# Antibody Fv variants against a DUF4387 family protein

The target was a DUF4387 family protein from Alphaproteobacteria: MAKLKDVARYVRSKAAGPFWITVDIFFPSRDVYDISRDAAGLATTAIEQALRLDPGSAKRVDVPDLAVIKYAYPRRHAQGGAFERDMHGGQQFVPLLELEI

The starting Fv, numbered sequentially along each chain: VH: QVQLVQSGAEVKKPGSSVKVSCKASGGTLNNYVVNWVRQAPGQGLEWMGGILPIYGMTNYAQKFQGRVTITADKSTSTAYMELSSLRSEDTAVYYCARDLSSYWLGPNAMGVWGQGTTVTVSS VL: QSVLTQPPSASGTPGQRVTISCSGSSSNIGLQDVNWYQQLPGTAPKLLIYDNDERPSGVPDRFSGSKSGTSASLAISGLQSEDEADYYCAAVDIDRPALVFGGGIKLTVL

Co-folded model of the target and the binder:
């Protein structure tokens, strides 16, 4: 098994409108994408667990021509107090870097 | 100059459902947030829900949760809003609205509006 | 019972400056940008101001927006008869979560 950070070319997250976050996983080539896409660690349920999302809340879209897997999920409504989070969603991907796939 | 063209007026009986369409011409919906907003006669604007068409990801106002379904067809750049278990108080003009900018780039502000679809619910 | 509070009406005469208020809370206007919509009689709403004080292309500069704390204001200078309309403030409320509107204010030009 390999860690996502060692397989992916680039991983990013960003706010998508006011209610959602997107996470994109860019692979270095179509061949690496083809090998990786069916990994258990990239299943929507595994991503939900790694990001501590409610079960069934995320959706996955593959873009094979770009060697990209895209996920979207609702923004967490945690209070902004002592645990103020990434306002633009740019750091949401970080828990995925150590994910075994 | 994108335009949103909505389906025509509907007269419905209580307990039935209505599905309103919203088609983009001269542009696309796919990379924009699309919202549905209604306005009862003589009343203000009320947000019902919104969608990210690429993902089919939705968020609904609590009041409509369980009765509203918002969908999109990316190939035709058309969004749909279906409201079930209709009541007389659902009589309203229903608007679709696309954000001014792509969800990647800019403000969460409804810059492009459809013409509205009048739904009348009467027994 | 709208989440954002606006007075129900306002009036002015041509050439005057009028200010339209919108009151919210920390979960909406306090933390989120305010948009303003104009609705002429019998028409769909039109985006007038976004991100508190920005005008889309085609909106005259006599329309201006501002925000302070949990309140927002729309100012219309050089009032004209075609400005007679309903005006709505809007913002995201992060706690619902939802897009929320004011109740609307009917501006009459006398």
């Amino acid at each position: 098994m390999a860690k996502l950070k060692d397989v992916a070319r680039y991983v990013r997250s960003k706010a998508a409108g006011p209610f959602w976050i997107t996470v994109d996983i860019f692979f270095p080539s179509r061949d690496v994408y083809d090998i990786s896409r069916d990994a258990a660690g990239l299943a929507t349920t595994a991503i939900e667990q790694a990001l501590r999302l409610d079960p069934g809340s995320a959706k996955r879209v593959d873009v094979p021509d770009l060697a990209v897997i895209k996920y979207a999920y609702p923004r967490r409504h945690a209070q902004g107090g002592a645990f103020e989070r990434d306002m633009h969603g740019g750091q949401q991907f970080v828990p995925l870097l150590e994910l075994e796939i | 100059q994108v335009q949103l063209v909505q389906s025509g007026a509907e007269v419905k009986k209580p307990g039935s459902s209505v599905k309103v369409s919203c088609k983009a011409s001269g542009g696309t919906l796919n990379n924009y947030v699309v919202n549905w907003v209604r306005q009862a006669p003589g009343q203000g604007l009320e947000w019902m829900g919104g969608i990210l068409p690429i993902y089919g990801m939705t968020n609904y106002a609590q009041k409509f949760q369980g009765r509203v379904t918002i969908t999109a067809d990316k190939s035709t750049s058309t969004a749909y809003m279906e409201l079930s278990s209709l009541r007389s108080e659902d009589t309203a003009v229903y608007y679709c609205a696309r954000d001014l900018s792509s969800y990647w780039l800019g403000p969460n502000a409804m810059g492009v509006w459809g013409q509205g679809t009048t739904v009348t619910v009467s027994s | 019972q709208s989440v954002l509070t606006q007075p129900p009406s306002a009036s002015g005469t041509p050439g005057q400056r009028v200010t339209i208020s919108c009151s919210g809370s920390s979960s909406n206007i306090g933390l989120q940008d305010v948009n303003w919509y104009q609705q002429l009689p019998g028409t769909a709403p039109k985006l007038l101001i976004y991100d508190n004080d920005e005008r889309p292309s085609g909106v005259p500069d006599r329309f201006s927006g501002s925000k302070s704390g949990t309140s927002a204001s729309l100012a219309i200078s050089g009032l004209q008869s075609e400005d007679e309309a309903d005006y709505y403030c809007a913002a995201v409320d992060i706690d619902r979560p939802a897009l929320v509107f004011g109740g609307g204010i009917k501006l009459t030009v006398l």

All structures and binding effects described here came from computational prediction, and none was measured at the bench.

1. The first candidate put lysine in place of VH Val33, and the modelled interface deteriorated sharply. This CDR-H1 valine had rested against target Trp20, whereas with lysine the Fv could not be placed reliably. A long, charged side chain probably fitted poorly beside the indole.

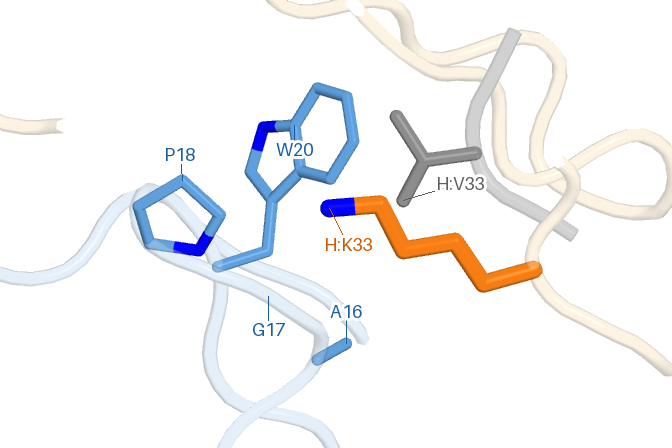
Lysine (orange) in place of VH Val33 (gray), with target Pro18 and Trp20 (blue). Dashes in these pictures mark polar contacts in a single prediction; only those that persist from model to model count as bonds in the text.

2. Phenylalanine in place of VH Met57 was computed to be unfavorable. The CDR-H2 methionine had touched target Trp20, Lys59, Ala72, Tyr73 and Pro74. The candidate gave no dependable binding geometry, perhaps because a rigid ring could not follow that surface as a flexible thioether could.

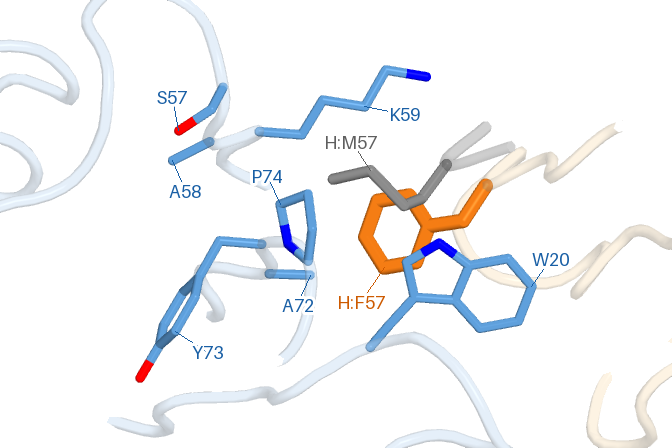
Phenylalanine in place of VH Met57, with target Trp20, Lys59, Ala72, Tyr73 and Pro74.

3. Leucine in place of both VH Ile54 and VH Tyr55 was expected to hurt considerably. The isoleucine had only grazed target Val61, while the tyrosine had covered target Thr22, Lys70, Tyr71 and Ala72. No convincing complex emerged. Losing the ring seemed the likelier cause, but neither substitution was tested alone.

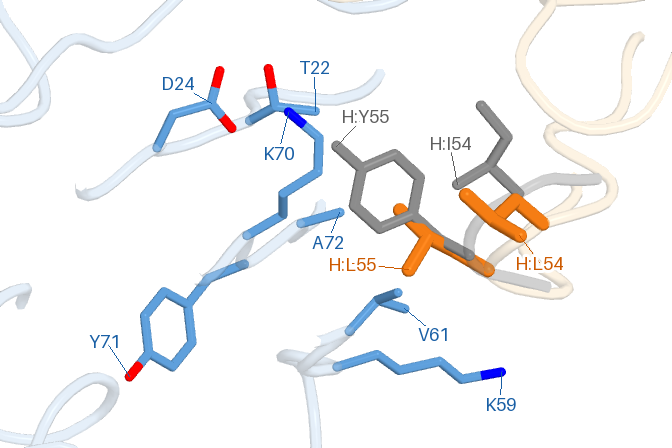
Leucines in place of VH Ile54 and Tyr55, with target Thr22, Val61, Lys70 and Ala72.

4. With phenylalanine in place of VH Tyr55, the modelled interface improved, and this candidate became the incumbent. The ring kept the tyrosine's partners and added target Lys59 and Val61. Elsewhere, VH Tyr103 reached target Thr22, and VH Trp104 lost its packing against target Lys14. Shedding the hydroxyl plausibly let the ring settle onto a largely nonpolar patch of the target's strands, to which the lysines could contribute their hydrocarbon stems.

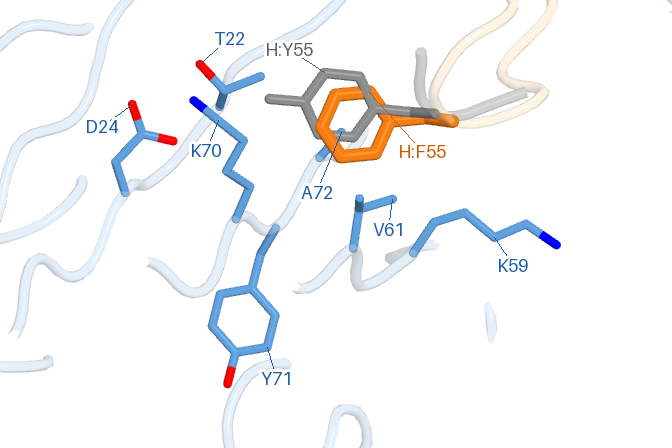
Phenylalanine in place of VH Tyr55, with target Thr22, Lys59, Val61, Lys70 and Ala72.

5. Lysine in place of VH Thr58 was expected to hurt. Either residue merely brushed target Trp20, but VH Phe55 lost contact with target Lys59 in the candidate. The cost may therefore have been indirect, through a small adjustment of CDR-H2.

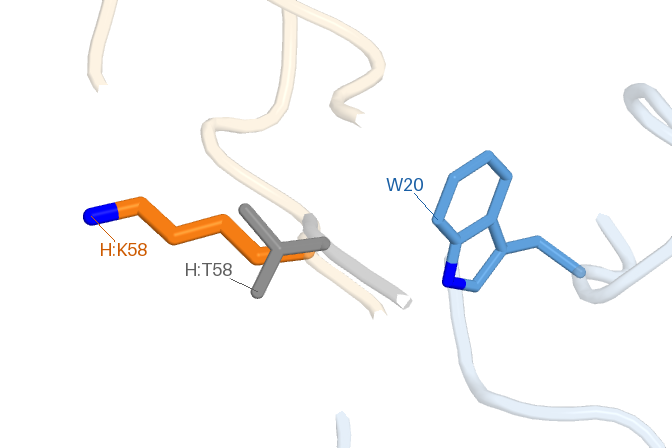
Lysine in place of VH Thr58, with target Trp20.

6. Glutamine in place of VH Phe55 was computed to be strongly unfavorable. The ring had spanned the patch around target Val61 and Ala72, and without it the docking became uncertain. A flexible polar amide was presumably a poor substitute for a flat hydrophobic face.

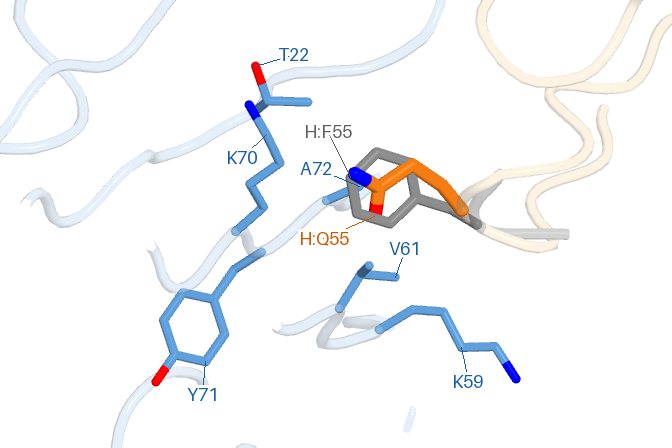
Glutamine in place of VH Phe55, overlaid on the earlier design's pose, with target Thr22, Val61 and Ala72.

7. Valine in place of VH Leu52 came with phenylalanine in place of VH Tyr103, and the modelled interface deteriorated. The shorter valine no longer reached target Trp20. The new ring kept target Ala16 and Thr22 and added Trp20 and Ala72, while VH Trp104 gained target Thr22, Val61 and Lys70. However, VH Val33 lost target Trp20, and VH Phe55 lost target Thr22 and Lys70. CDR-H3 apparently gained at the expense of the other VH loops, though neither substitution could be blamed individually.

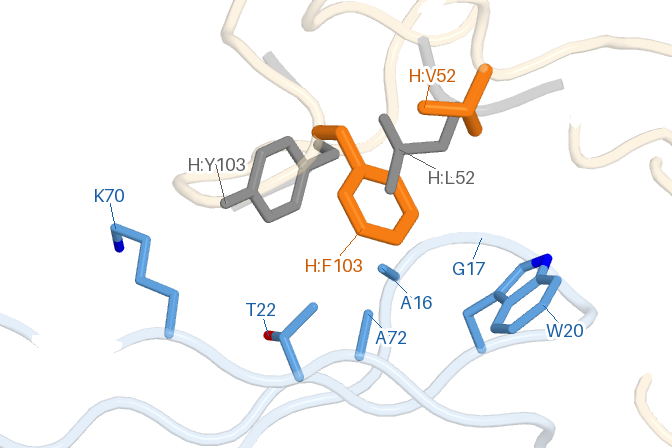
Valine in place of VH Leu52 and phenylalanine in place of VH Tyr103, with target Ala16, Trp20, Thr22 and Ala72.

8. Tryptophan in place of VL Leu99 was computed to be strongly favorable and was carried forward alongside VH Phe55. This CDR-L3 leucine had scarcely reached target Phe19, whereas the indole lay against both Pro18 and Phe19. The larger side chain likely filled spare room beside this target loop, whose proline and phenyl rings were natural partners for an aromatic face.

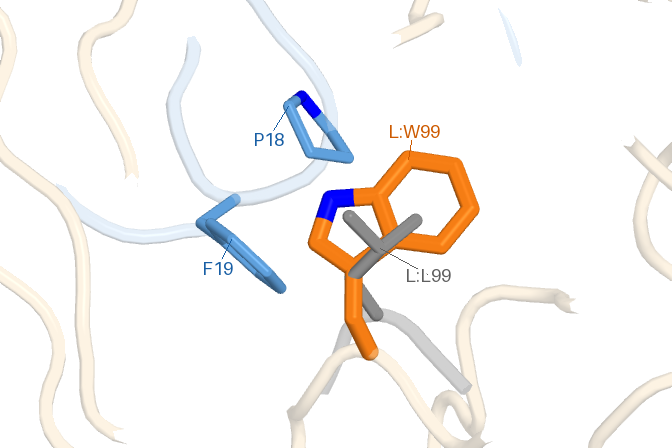
Tryptophan in place of VL Leu99, with target Pro18 and Phe19.

9. With aspartate in place of VH Phe55, the modelled interface deteriorated severely. The Fv shifted, and the ring's contacts gave way to a glancing touch on target Trp20. VH Met57 also lost target Ala72, and VH Asn108 lost target Pro18. Despite its lysines, the patch seemed to offer too little to repay stripping water from a carboxylate.

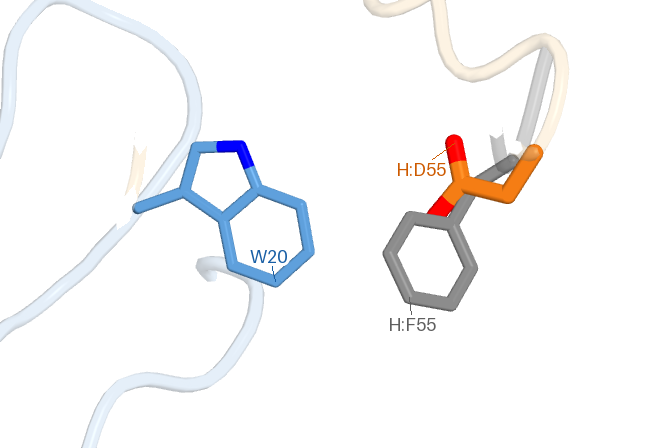
Aspartate in place of VH Phe55, with target Trp20 and the earlier binder overlaid on the new pose.

10. Leucine in place of VL Val92, together with threonine in place of VL Arg96, was expected to hurt. The leucine kept the valine's contact with target Pro18 and added Phe19, while neither residue at VL position 96 engaged the target consistently. These contacts did not explain the decline or show which substitution caused it.

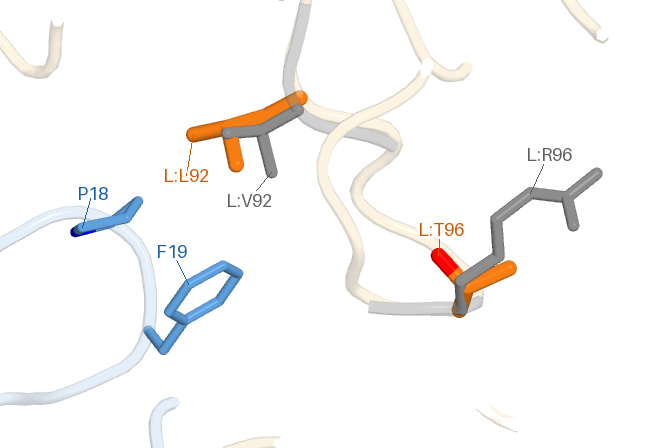
Leucine in place of VL Val92 and threonine in place of VL Arg96, with target Pro18 and Phe19.

11. Tryptophan in place of VH Phe55 was computed to be highly unfavorable. The indole retained target Lys59, Val61 and Ala72 but gave up Thr22, Lys70 and Tyr71, and VH Met57 parted from target Lys59 and Pro74. Aromatic character alone appeared insufficient, with the bulkier ring probably unable to seat in the same way.

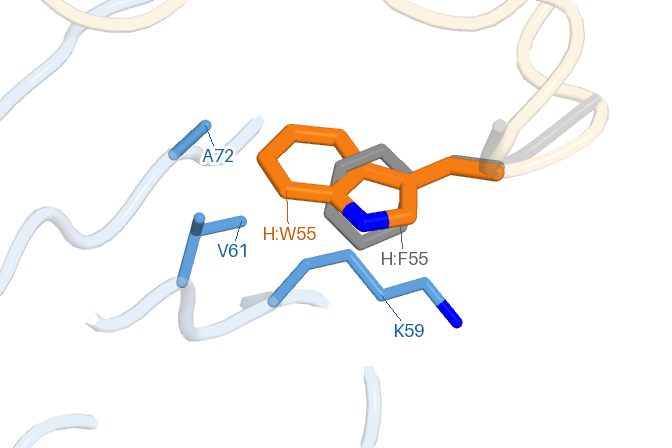
Tryptophan in place of VH Phe55, with target Lys59, Val61 and Ala72 and the earlier binder overlaid on the new pose.

12. Proline in place of VH Phe55 and arginine in place of VH Asn108 were together expected to hurt greatly. Proline held only target Lys59, Val61 and Ala72. Arginine preserved the contacts with target Gly17 and Pro18 but brought its positive charge near target Arg75. VH Leu52 gained target Ala16, VH Asn59 gained target Trp20, and VH Gly56 formed a backbone hydrogen bond to target Lys59, without rescuing the candidate. Lost ring packing, charge repulsion or both could have been responsible.

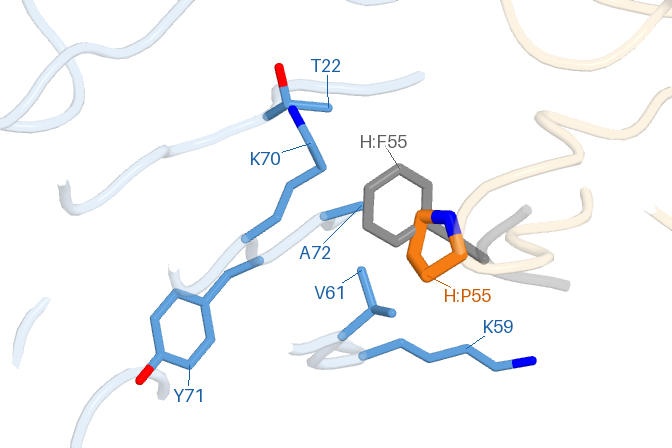
Proline in place of VH Phe55, with target Thr22, Lys59, Val61, Lys70 and Ala72.

13. Leucine in place of VL Asp95 left the modelled interface essentially unchanged, and the incumbent stayed. Neither side chain made lasting contact with the target, which probably explained why exchanging a charge for a hydrocarbon mattered so little.

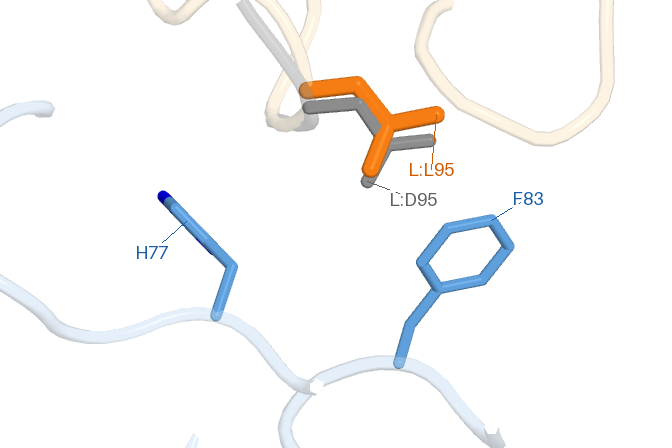
Leucine in place of VL Asp95, with target His77 and Phe83.

14. Aspartate in place of VH Trp104, combined with glutamate in place of VL Ile94, was expected to help, and both entered the incumbent. The aspartate kept the tryptophan's backbone hydrogen bond to target Lys14. The isoleucine had by then only skimmed target His77, and with glutamate the backbone hydrogen bond seen there in the starting design returned. The acids may have complemented basic target residues such as Lys14 and Arg75, but no salt bridge was evident, and the benefit could not be assigned to either alone.

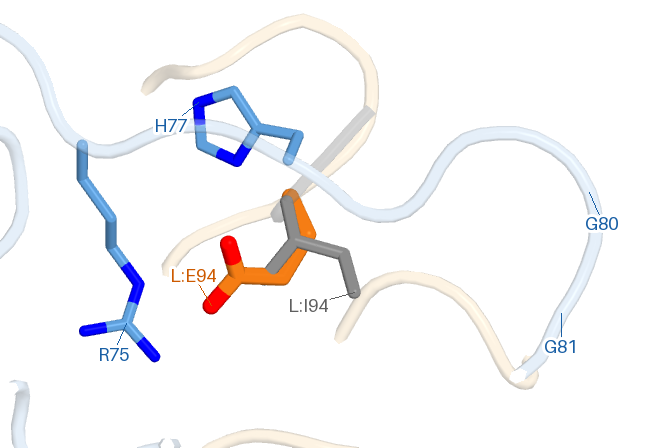
Glutamate in place of VL Ile94, with target Arg75 and His77.

15. With isoleucine in place of VH Phe55, the modelled interface deteriorated. Isoleucine kept target Val61, Lys70 and Ala72 but lost Thr22, Lys59 and Tyr71. A new backbone hydrogen bond between VH Gly56 and target Lys59, and a hydrogen bond between VH Tyr103 and target Lys70, did not make up the difference. The branched hydrocarbon seemed to replace only part of the ring's surface.

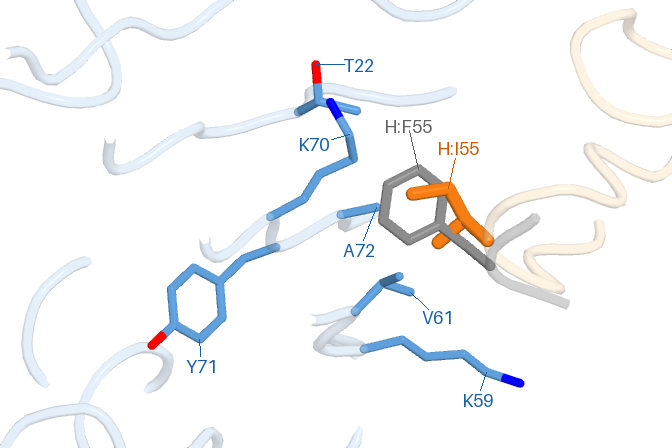
Isoleucine in place of VH Phe55, with target Thr22, Lys59, Val61, Lys70, Tyr71 and Ala72.

Candidate 14 was the best overall and was computed to be far more favorable than the start. It carried VH Phe55, VH Asp104, VL Glu94 and VL Trp99, and its interface was predicted with confidence.

Its sequence: VH: QVQLVQSGAEVKKPGSSVKVSCKASGGTLNNYVVNWVRQAPGQGLEWMGGILPIFGMTNYAQKFQGRVTITADKSTSTAYMELSSLRSEDTAVYYCARDLSSYDLGPNAMGVWGQGTTVTVSS VL: QSVLTQPPSASGTPGQRVTISCSGSSSNIGLQDVNWYQQLPGTAPKLLIYDNDERPSGVPDRFSGSKSGTSASLAISGLQSEDEADYYCAAVDEDRPAWVFGGGIKLTVL

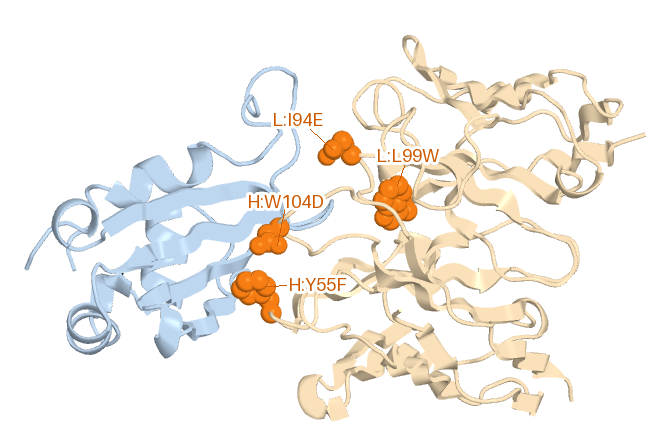
The final complex, with the target pale blue, the Fv pale orange and the side chains that differ from the start as orange spheres.

On the target's strands, the predictions favored closely fitted nonpolar side chains. Phenylalanine was the best residue tried at VH position 55, covering target Thr22, Lys59, Val61 and Lys70 through Ala72. Tyrosine and isoleucine did less well there, and glutamine, aspartate and tryptophan far less well. Around target Trp20, the preferred arrangement kept a small valine at VH 33, leucine at VH 52 and a flexible methionine at VH 57.

At the target's Pro18 and Phe19 loop, the predictions favored a large aromatic at VL position 99. In the final model, that tryptophan met target Phe19 alongside VH Trp47, VH Asn59 and VL Pro97, while VL Val92 and VH Asn108 covered target Pro18. Backbone hydrogen bonds joined VH Tyr103, VH Asp104 and VL Glu94 to target Gly17, Lys14 and His77, respectively, with the acidic residues favored as a pair.

The predictions argued against lysine at VH 33 or 58, phenylalanine at VH 57 and, less certainly, positive charge near target Arg75. They also disfavored candidates that gained contacts elsewhere while giving up much of the packing at VH position 55.